The site on ribosomal protein L24 from Microsporidia posed a problem of mixed chemistry. Greasy side chains lay among acidic, basic and amide groups, so a binder had to cover the nonpolar surface without leaving the polar groups stripped of water and without partners. The binder here was a nanobody, mutated in successive rounds. Every structure and binding effect described was computed, not measured.

Target sequence: MKLNTSISSSRRKQRKKHFNAKSTDLTKQMTAPLSKALKEEIGIKRIPVRPNDIVLVRVGKYKKTEGKVVKVNRIARKICVEGVSITKKDGAVRYLGVHPSNLSIVRLSMEYDRNKVIEKIKGQ

Starting nanobody: EVQLVESGGGLVQAGGSLRLFCAASGFPVRKYQMAWLRQAPGKRREWVALIKISGATLYADSVKDRFTISRDNAKNTVSLQMNSLKPEDTAIYFCARKLLDLYDLWGQGTQVTVSS

This is the structural model for those sequences.
Amino acid sequence: MKLNTSISSSRRKQRKKHFNAKSTDLTKQMTAPLSKALKEEIGIKRIPVRPNDIVLVRVGKYKKTEGKVVKVNRIARKICVEGVSITKKDGAVRYLGVHPSNLSIVRLSMEYDRNKVIEKIKGQ
Amino acid sequence: EVQLVESGGGLVQAGGSLRLFCAASGFPVRKYQMAWLRQAPGKRREWVALIKISGATLYADSVKDRFTISRDNAKNTVSLQMNSLKPEDTAIYFCARKLLDLYDLWGQGTQVTVSS
């Protein structure tokens, strides 16, 4: 993690003041918007993406591709999605990472703790 | 800590009316889908009514036009107005919070008995 004053210079407001909260910032950076139906159903706009969520690619070459999240790469800020990939000559699959802002979550994975994550978001 | 508490159940004659109340604590009802379900003796629990975050309402066919779900955001309560009650409406009625396909919080239930 690096302190970078140039990212704040594109905005007249200085928002880099919580240097010791960088893990929280990375979690926010890996959030994606919910589909319109999910926003209406559960009452939140965004949630951190997790493996096994079903997402829709909103823009670019793979627009309208719907697939399961395979991996969340927080360092590269990329989401690996089934169907957003190439197959190498040896049969191995290489995922083409997608930035979370270019995704819409259409189904949340049914893990035990997801309701508690949603509750915390609503309480903020 | 989050909690739902039902009240207003009792014995009523067929054709009568009854209003159930569900008091929520620890969370605002306006931010969740809220539902009523019921369980008659020897039967599985069945959905009765739902109020969405938007305020839109949905009902099971068996109670449509007789029951009305409503929400009071200021008192943090959900209610179920039950009119034209029939003996087959006899059940324990539960208030529940719905999150996606899951009811993740339940009250203990209130008994409604409709005599002929």
């Amino acid at each position: 993690m690096k302190l970078n004053t140039s990212i704040s210079s594109s905005r007249r407001k200085q928002r880099k003041k919580h240097f010791n909260a960088k893990s929280t910032d990375l979690t926010k950076q890996m959030t994606a918007p919910l589909s319109k139906a999910l926003k209406e159903e559960i009452g939140i706009k965004r949630i951190p993406v997790r493996p096994n969520d079903i997402v829709l690619v909103r823009v670019g070459k793979y627009k309208k591709t719907e697939g399961k999240v395979v991996k969340v790469n927080r360092i590269a800020r990329k989401i690996c999605v089934e169907g957003v990939s190439i197959t190498k000559k040896d049969g191995a699959v290489r995922y083409l990472g997608v930035h979370p802002s270019n995704l819409s979550i259409v189904r949340l994975s049914m893990e035990y703790d997801r309701n508690k994550v949603i509750e915390k978001i609503k309480g903020q | 800590e989050v909690q739902l508490v039902e009240s207003g159940g009792g014995l009523v004659q067929a054709g009568g009316s009854l209003r159930l109340f569900c008091a929520a604590s620890g969370f605002p009802v306006r931010k969740y889908q809220m539902a009523w379900l019921r369980q008659a003796p020897g039967k599985r629990r069945e959905w009765v009514a739902l109020i969405k975050i938007s305020g839109a309402t949905l009902y099971a066919d068996s109670v449509k036009d007789r029951f009305t779900i409503s929400r009071d955001n200021a008192k943090n309560t959900v209610s179920l107005q039950m009119n034209s009650l029939k003996p087959e409406d006899t059940a324990i009625y539960f208030c529940a919070r719905k999150l996606l396909d899951l009811y993740d919080l339940w009250g203990q239930g209130t008994q409604v008995t409709v005599s002929s």

Residues are numbered sequentially along each chain, without an antibody numbering scheme, and all mutations were made in the nanobody.

In the starting model, CDR1 met the target's Lys122 through Lys31 and Tyr32, while Ile53 of CDR2 rested on the target's Ile42. CDR3 supplied two leucines, Leu99 and Leu100, flanked by the charged Arg97, Asp101 and Asp104. This design was the first running best.

## Mutant 1: all three loops

Y32E, I53E and D104H together ranked far worse than the start. The mutant could not be placed reliably on the target. Tyr32 had lain against the target's Lys122, Ile53 against its Ile42, and Asp104 had hydrogen-bonded to its Asn115. Replacing packing side chains with carboxylates may have been costly, but no single mutation could be blamed.

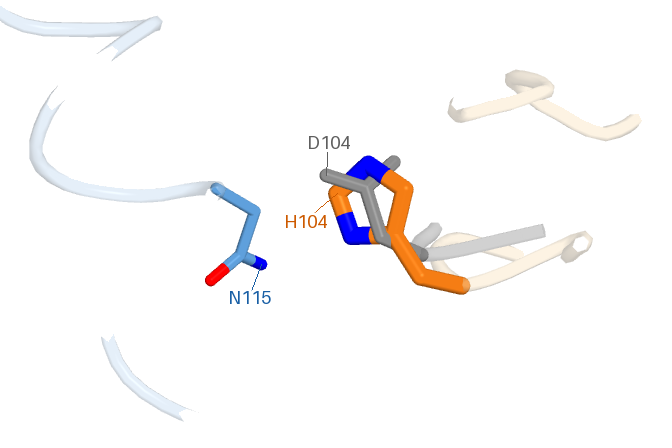
D104H near the target's Asn115, with the mutant laid onto the earlier pose, the old side chain gray, the new one orange and target residues blue. Throughout, dashed lines are the polar contacts of just the one model drawn; the discussion ignores those that don't recur across predictions.

## Mutant 2: positions 31 and 99

Combining K31N with L99F was expected to reduce affinity sharply. Lys31 had hydrogen-bonded with the target's Lys122, and Leu99 had fitted against its Asn115 and Ile118. Asparagine has a shorter reach and phenylalanine more bulk. Either could have disturbed the fit, and no dependable pose emerged to show which.

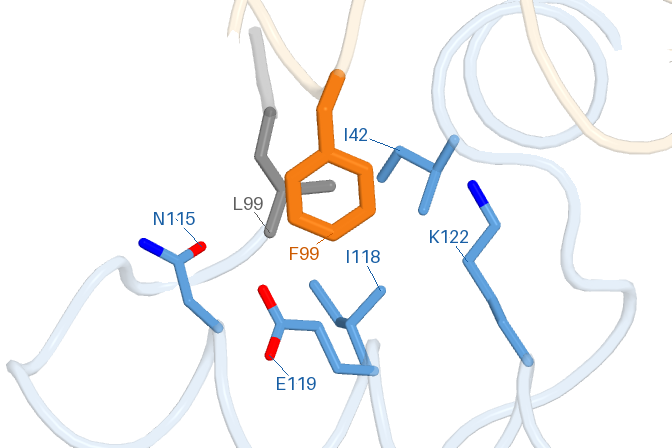
L99F among the target's Ile42, Asn115, Ile118, Glu119 and Lys122.

## Mutant 3: arginine at 32

Y32R alone ranked worse, and its binding mode was uncertain. The tyrosine ring had offered a flat face to the target's Lys122. Arginine probably gave up that packing while bringing a positive charge close to another.

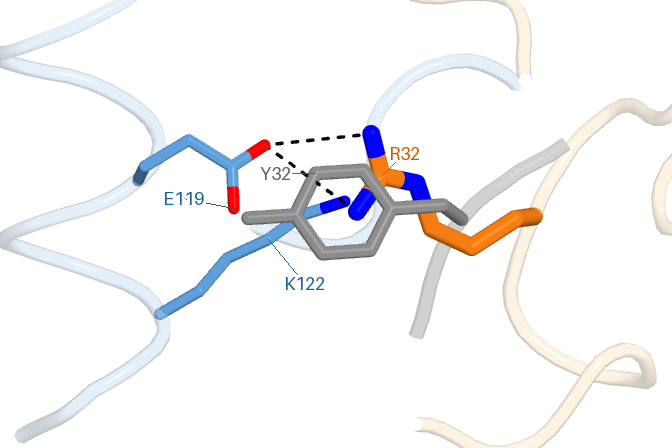
Y32R beside the target's Glu119 and Lys122.

## Mutant 4: phenylalanine at 100

The L100F mutant was expected to be a weaker binder. Leu100 had nestled among the target's Glu41, Ile42, Leu108 and Met110, whereas the phenylalanine version found no convincing placement. Both side chains are hydrophobic, so the likely difficulty was the size and rigidity of the ring.

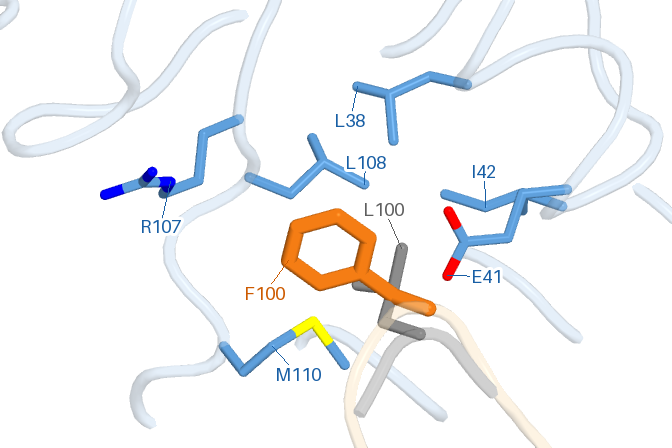
L100F with the target's Leu38, Glu41, Ile42, Leu108 and Met110.

## Mutant 5: positions 33 and 53

Q33E with I53W was expected to hurt. Gln33 had only grazed the target's Glu41, and Ile53 had covered its Ile42. With the new pose unresolved, two explanations remained open: repulsion between the glutamates, or too little room for tryptophan.

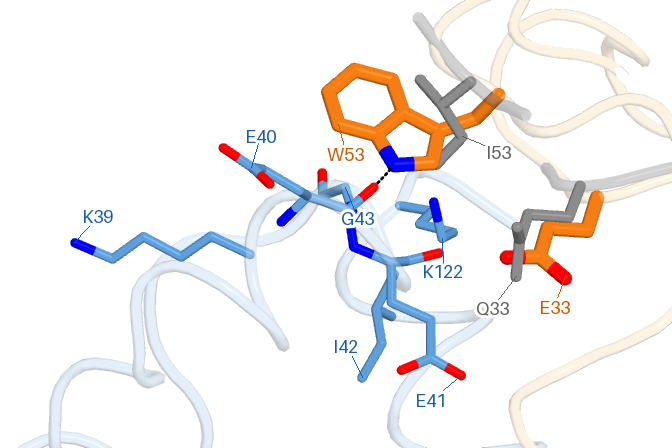
Q33E and I53W facing the target's Glu40, Glu41 and Ile42.

## Mutant 6: positions 53 and 100

Pairing I53N with L100V gave a mutant that ranked far worse. Both original side chains had touched the target's Ile42. Making one polar and shortening the other plausibly left that hydrophobic patch poorly covered, although the modelled complex was too uncertain to confirm this.

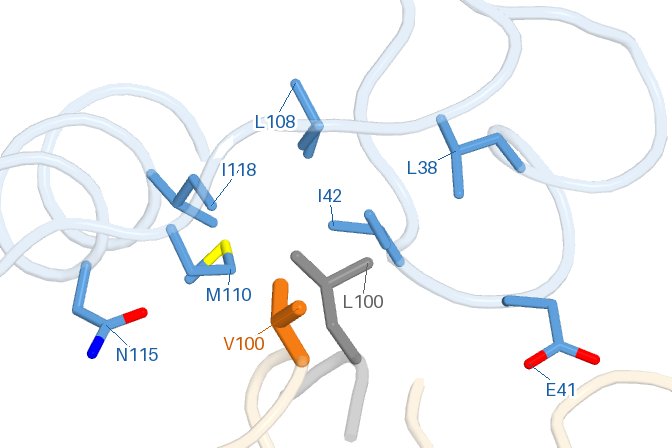
L100V near the target's Ile42, Leu108 and Met110.

## Mutant 7: positions 33 and 54

Q33N and S54K were together expected to enhance affinity. Where Gln33 had merely brushed the target's Glu41, the shorter Asn33 formed a hydrogen bond with it. Ser54 had made no lasting contact, and Lys54 just reached the target's Glu40. An amide donor and a positive charge both suit an acidic patch, though their contributions were not separated. Both mutations were carried forward in the new running best.

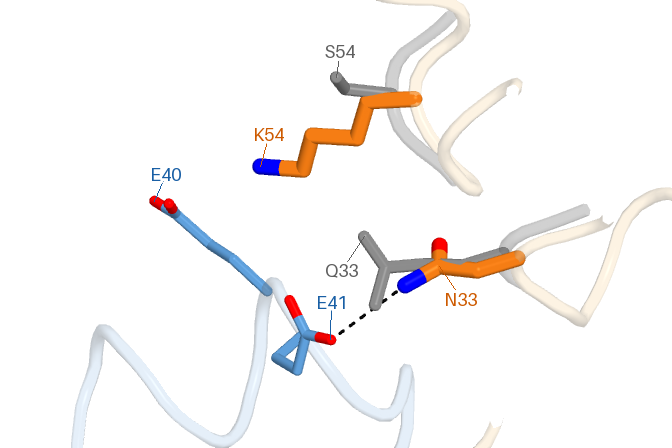
Q33N and S54K opposite the target's Glu40 and Glu41.

## Mutant 8: positions 32 and 97

With Y32N and R97Y, the design ranked far below the running best and had no well-defined pose. Asparagine removed the ring that had leaned on the target's Lys122, and tyrosine removed the charge that had formed a salt bridge with its Glu119. Either loss might have been enough.

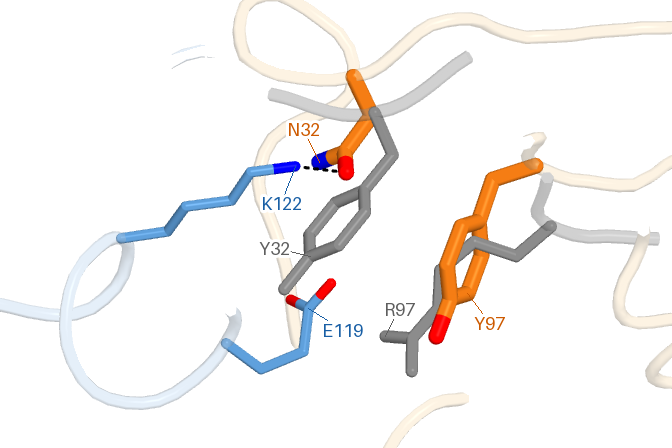
Y32N and R97Y near the target's Glu119 and Lys122.

## Mutant 9: aromatic substitutions

Y32F, L99Y and D104F were expected to make a much weaker binder. Phe32 kept a ring for the target's Lys122, but Tyr99 added bulk where leucine had met the target's Met110, Asn115 and Ile118. Phe104 could not reproduce the aspartate's hydrogen bond to that same Asn115. No trustworthy pose was found, and the individual effects stayed unknown.

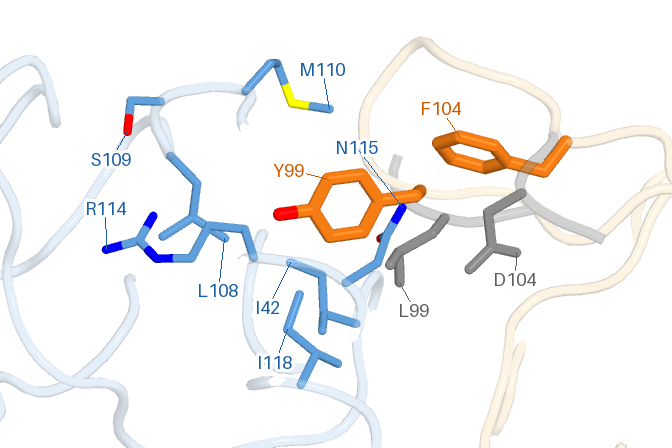
L99Y and D104F with the target's Met110, Arg114, Asn115 and Ile118.

## Mutant 10: positions 53 and 99

I53T plus L99V was expected to hurt badly. Each mutation shrank a packing side chain, one over the target's Ile42 and the other against its Met110, Asn115 and Ile118. Gaps in the hydrophobic contact were a reasonable guess, since the mutant's position on the target could not be pinned down.

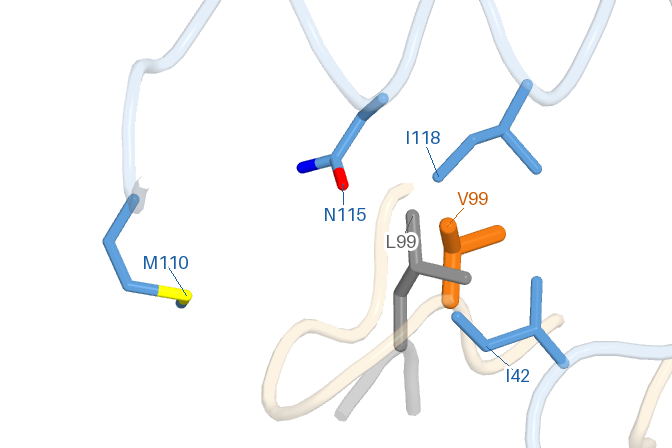
L99V among the target's Ile42, Met110, Asn115 and Ile118.

## Mutant 11: positions 28, 53 and 100

The set P28G, I53T and L100I ranked far worse. Pro28 had held no consistent contact, but glycine could have loosened CDR1. Threonine again reduced the nonpolar surface offered to the target's Ile42, and isoleucine moved the branch point of the side chain facing its Leu108 and Met110. The model gave no firm arrangement in which to tell these effects apart.

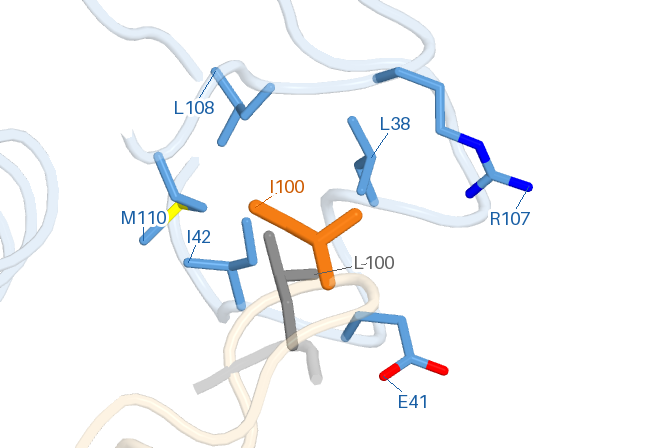
L100I beside the target's Glu41, Ile42, Leu108 and Met110.

## Mutant 12: histidine at 97

On its own, R97H was expected to reduce affinity greatly, and the pose became unreliable. Histidine is shorter than arginine and mostly uncharged at neutral pH, so it probably could not sustain the salt bridge to the target's Glu119. This single mutation was the clearest evidence that Arg97 mattered.

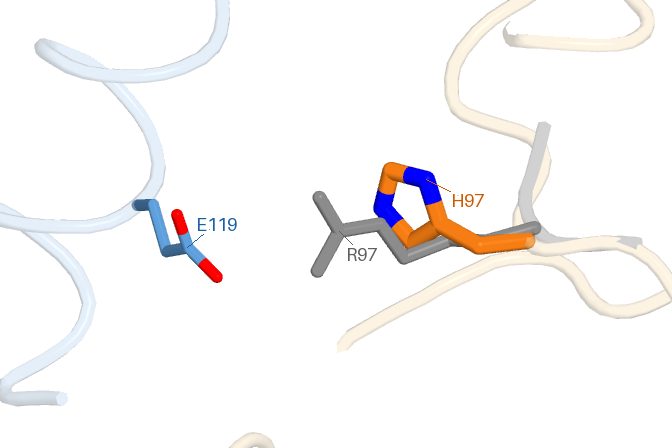
R97H near the target's Glu119, with the mutant laid onto the earlier pose.

## Mutant 13: tryptophan at 32

Y32W was expected to give a stronger binder. Tyrosine had packed against the target's Lys122, while tryptophan spread across its Ile118 and Glu119 as well. The broader ring presumably helped by covering more of this helix, including the nonpolar stems of its charged residues. Elsewhere, the binder's Leu102 settled against the target's Met110, and Leu100 lost touch with the target's Glu41. Trp32 joined the running best.

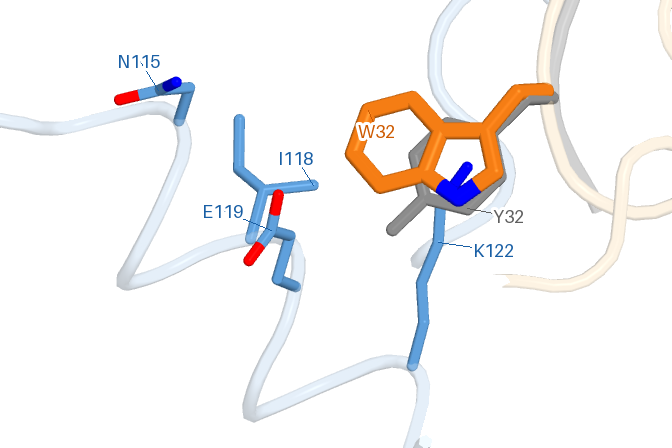
Y32W with the target's Asn115, Ile118, Glu119 and Lys122.

## Mutant 14: three CDR1 positions

F27L, P28T and K31L together ranked better. Pro28 had only skimmed the target's Gln124, but Thr28 hydrogen-bonded to it through both backbone and side chain, having the backbone NH and the hydroxyl that proline lacks. Leu27 remained as marginal a contact as Phe27. Leu31 gave up the lysine's side-chain hydrogen bond to the target's Lys122 but kept the one made by its own backbone.

Trp32 also gained packing against the target's Gln124, while Leu99 slipped away from the target's Ile42 and Leu102 from its Met110. The new hydrogen bonds offered a plausible explanation, but Thr28 was never tested alone. All three mutations were kept in the running best.

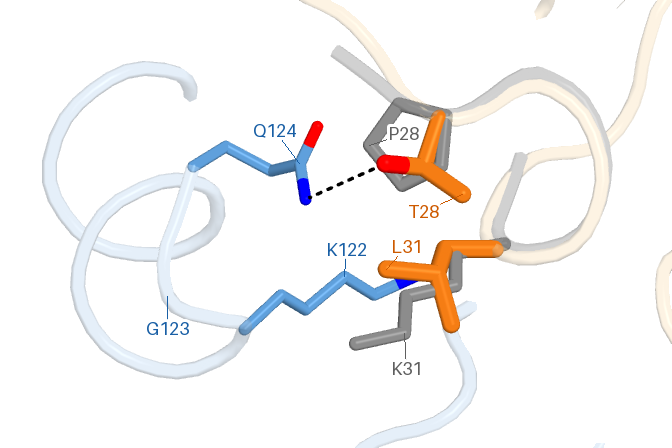
P28T and K31L beside the target's Lys122, Gly123 and Gln124.

## Mutant 15: tyrosine at 100

The single mutation L100Y ranked far worse. Leucine had packed against the target's Ile42, Leu108 and Met110. In a shifted pose, tyrosine lay instead on the target's Leu38 and Arg107, with hydrogen bonds to its Glu41 and the backbone of its Leu108. CDR1 changed partners too: Thr28 traded the target's Gln124 for Glu119, Leu31 packed on that glutamate, and Trp32 left the target's Lys122. As with phenylalanine, the ring seemed a poor fit for the leucine's place, and the new contacts did not compensate.

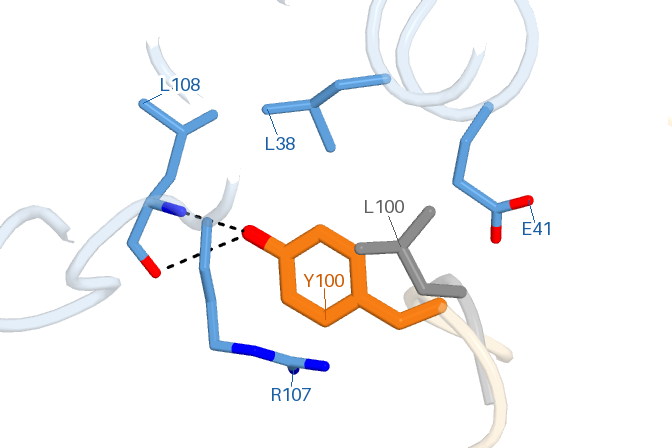
L100Y with the target's Leu38, Glu41, Arg107 and Leu108, the old binder laid onto the new pose.

## Mutant 16: positions 27, 97 and 99

L27I, R97E and L99F were jointly expected to lower affinity steeply, and no credible pose remained. Leu27 had been peripheral, but Glu97 put a negative charge where arginine had paired with the target's Glu119. Phe99 again enlarged the side chain against the target's Met110, Asn115 and Ile118. Given the R97H result, the charge reversal was a likely contributor.

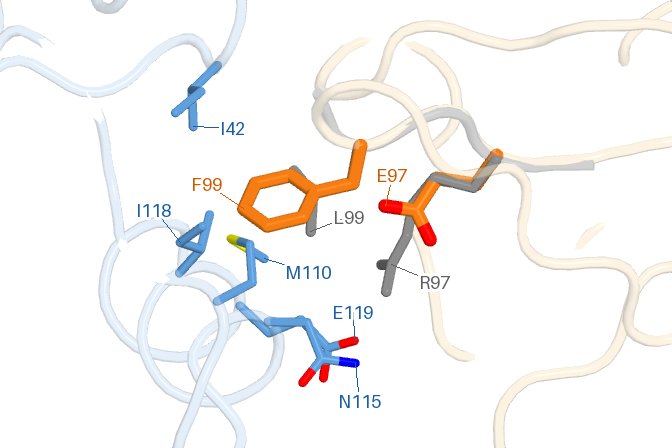
R97E and L99F near the target's Met110, Asn115, Ile118 and Glu119, with the mutant laid onto the earlier pose.

## Mutant 17: positions 31, 32 and 101

A much weaker binder was expected from L31K, W32N and D101S. Lys31 restored the starting residue, and Asp101 had no persistent target contact to lose. Trp32, however, had spanned the target's Ile118, Glu119, Lys122 and Gln124, a surface that asparagine could hardly cover. That made W32N the leading suspect, although it was not isolated and the pose was in doubt.

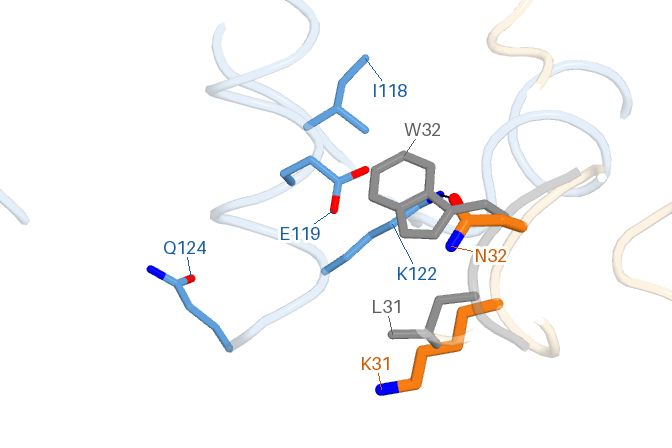
L31K and W32N with the target's Ile118, Glu119, Lys122 and Gln124.

## The final design

Mutant 14 was the best overall, carrying F27L, P28T, K31L, Y32W, Q33N and S54K. It ranked far better than the start, and its interface was predicted with confidence.

Final nanobody: EVQLVESGGGLVQAGGSLRLFCAASGLTVRLWNMAWLRQAPGKRREWVALIKIKGATLYADSVKDRFTISRDNAKNTVSLQMNSLKPEDTAIYFCARKLLDLYDLWGQGTQVTVSS

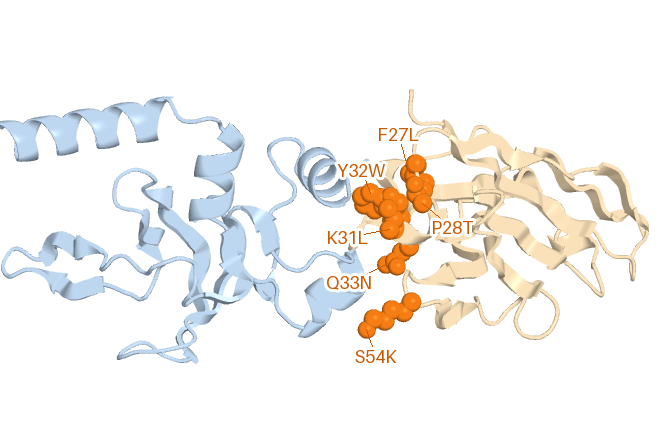
The final complex, with the target pale blue, the binder pale orange and side chains that differ from the start as orange spheres.

## What the predictions favored

The predictions favored an aliphatic core, with the binder's Ile53, Leu99 and Leu100 covering the target's Ile42, Leu108, Met110 and Ile118. Beside it, they favored a broad aromatic side chain at binder position 32, where tryptophan outranked tyrosine, and a long cation at 97 for the target's Glu119.

Around the edge, the preferred design used short hydrogen-bonding side chains: Thr28 for the target's Gln124, Asn33 for its Glu41 and Asp104 for its Asn115. Position 31 held the target's Lys122 through backbone alone. Support for these choices came from combined mutations and modelled contacts.

The clearest things to avoid were phenylalanine or tyrosine at binder position 100, arginine at 32 and histidine at 97, each unfavorable on its own. Every mutant that altered Ile53, Leu99 or Asp104 also ranked worse, though always with other mutations present. Overall, the predictions favored preserving the CDR3 core and extending contact along the target's helix and polar rim, mainly through CDR1.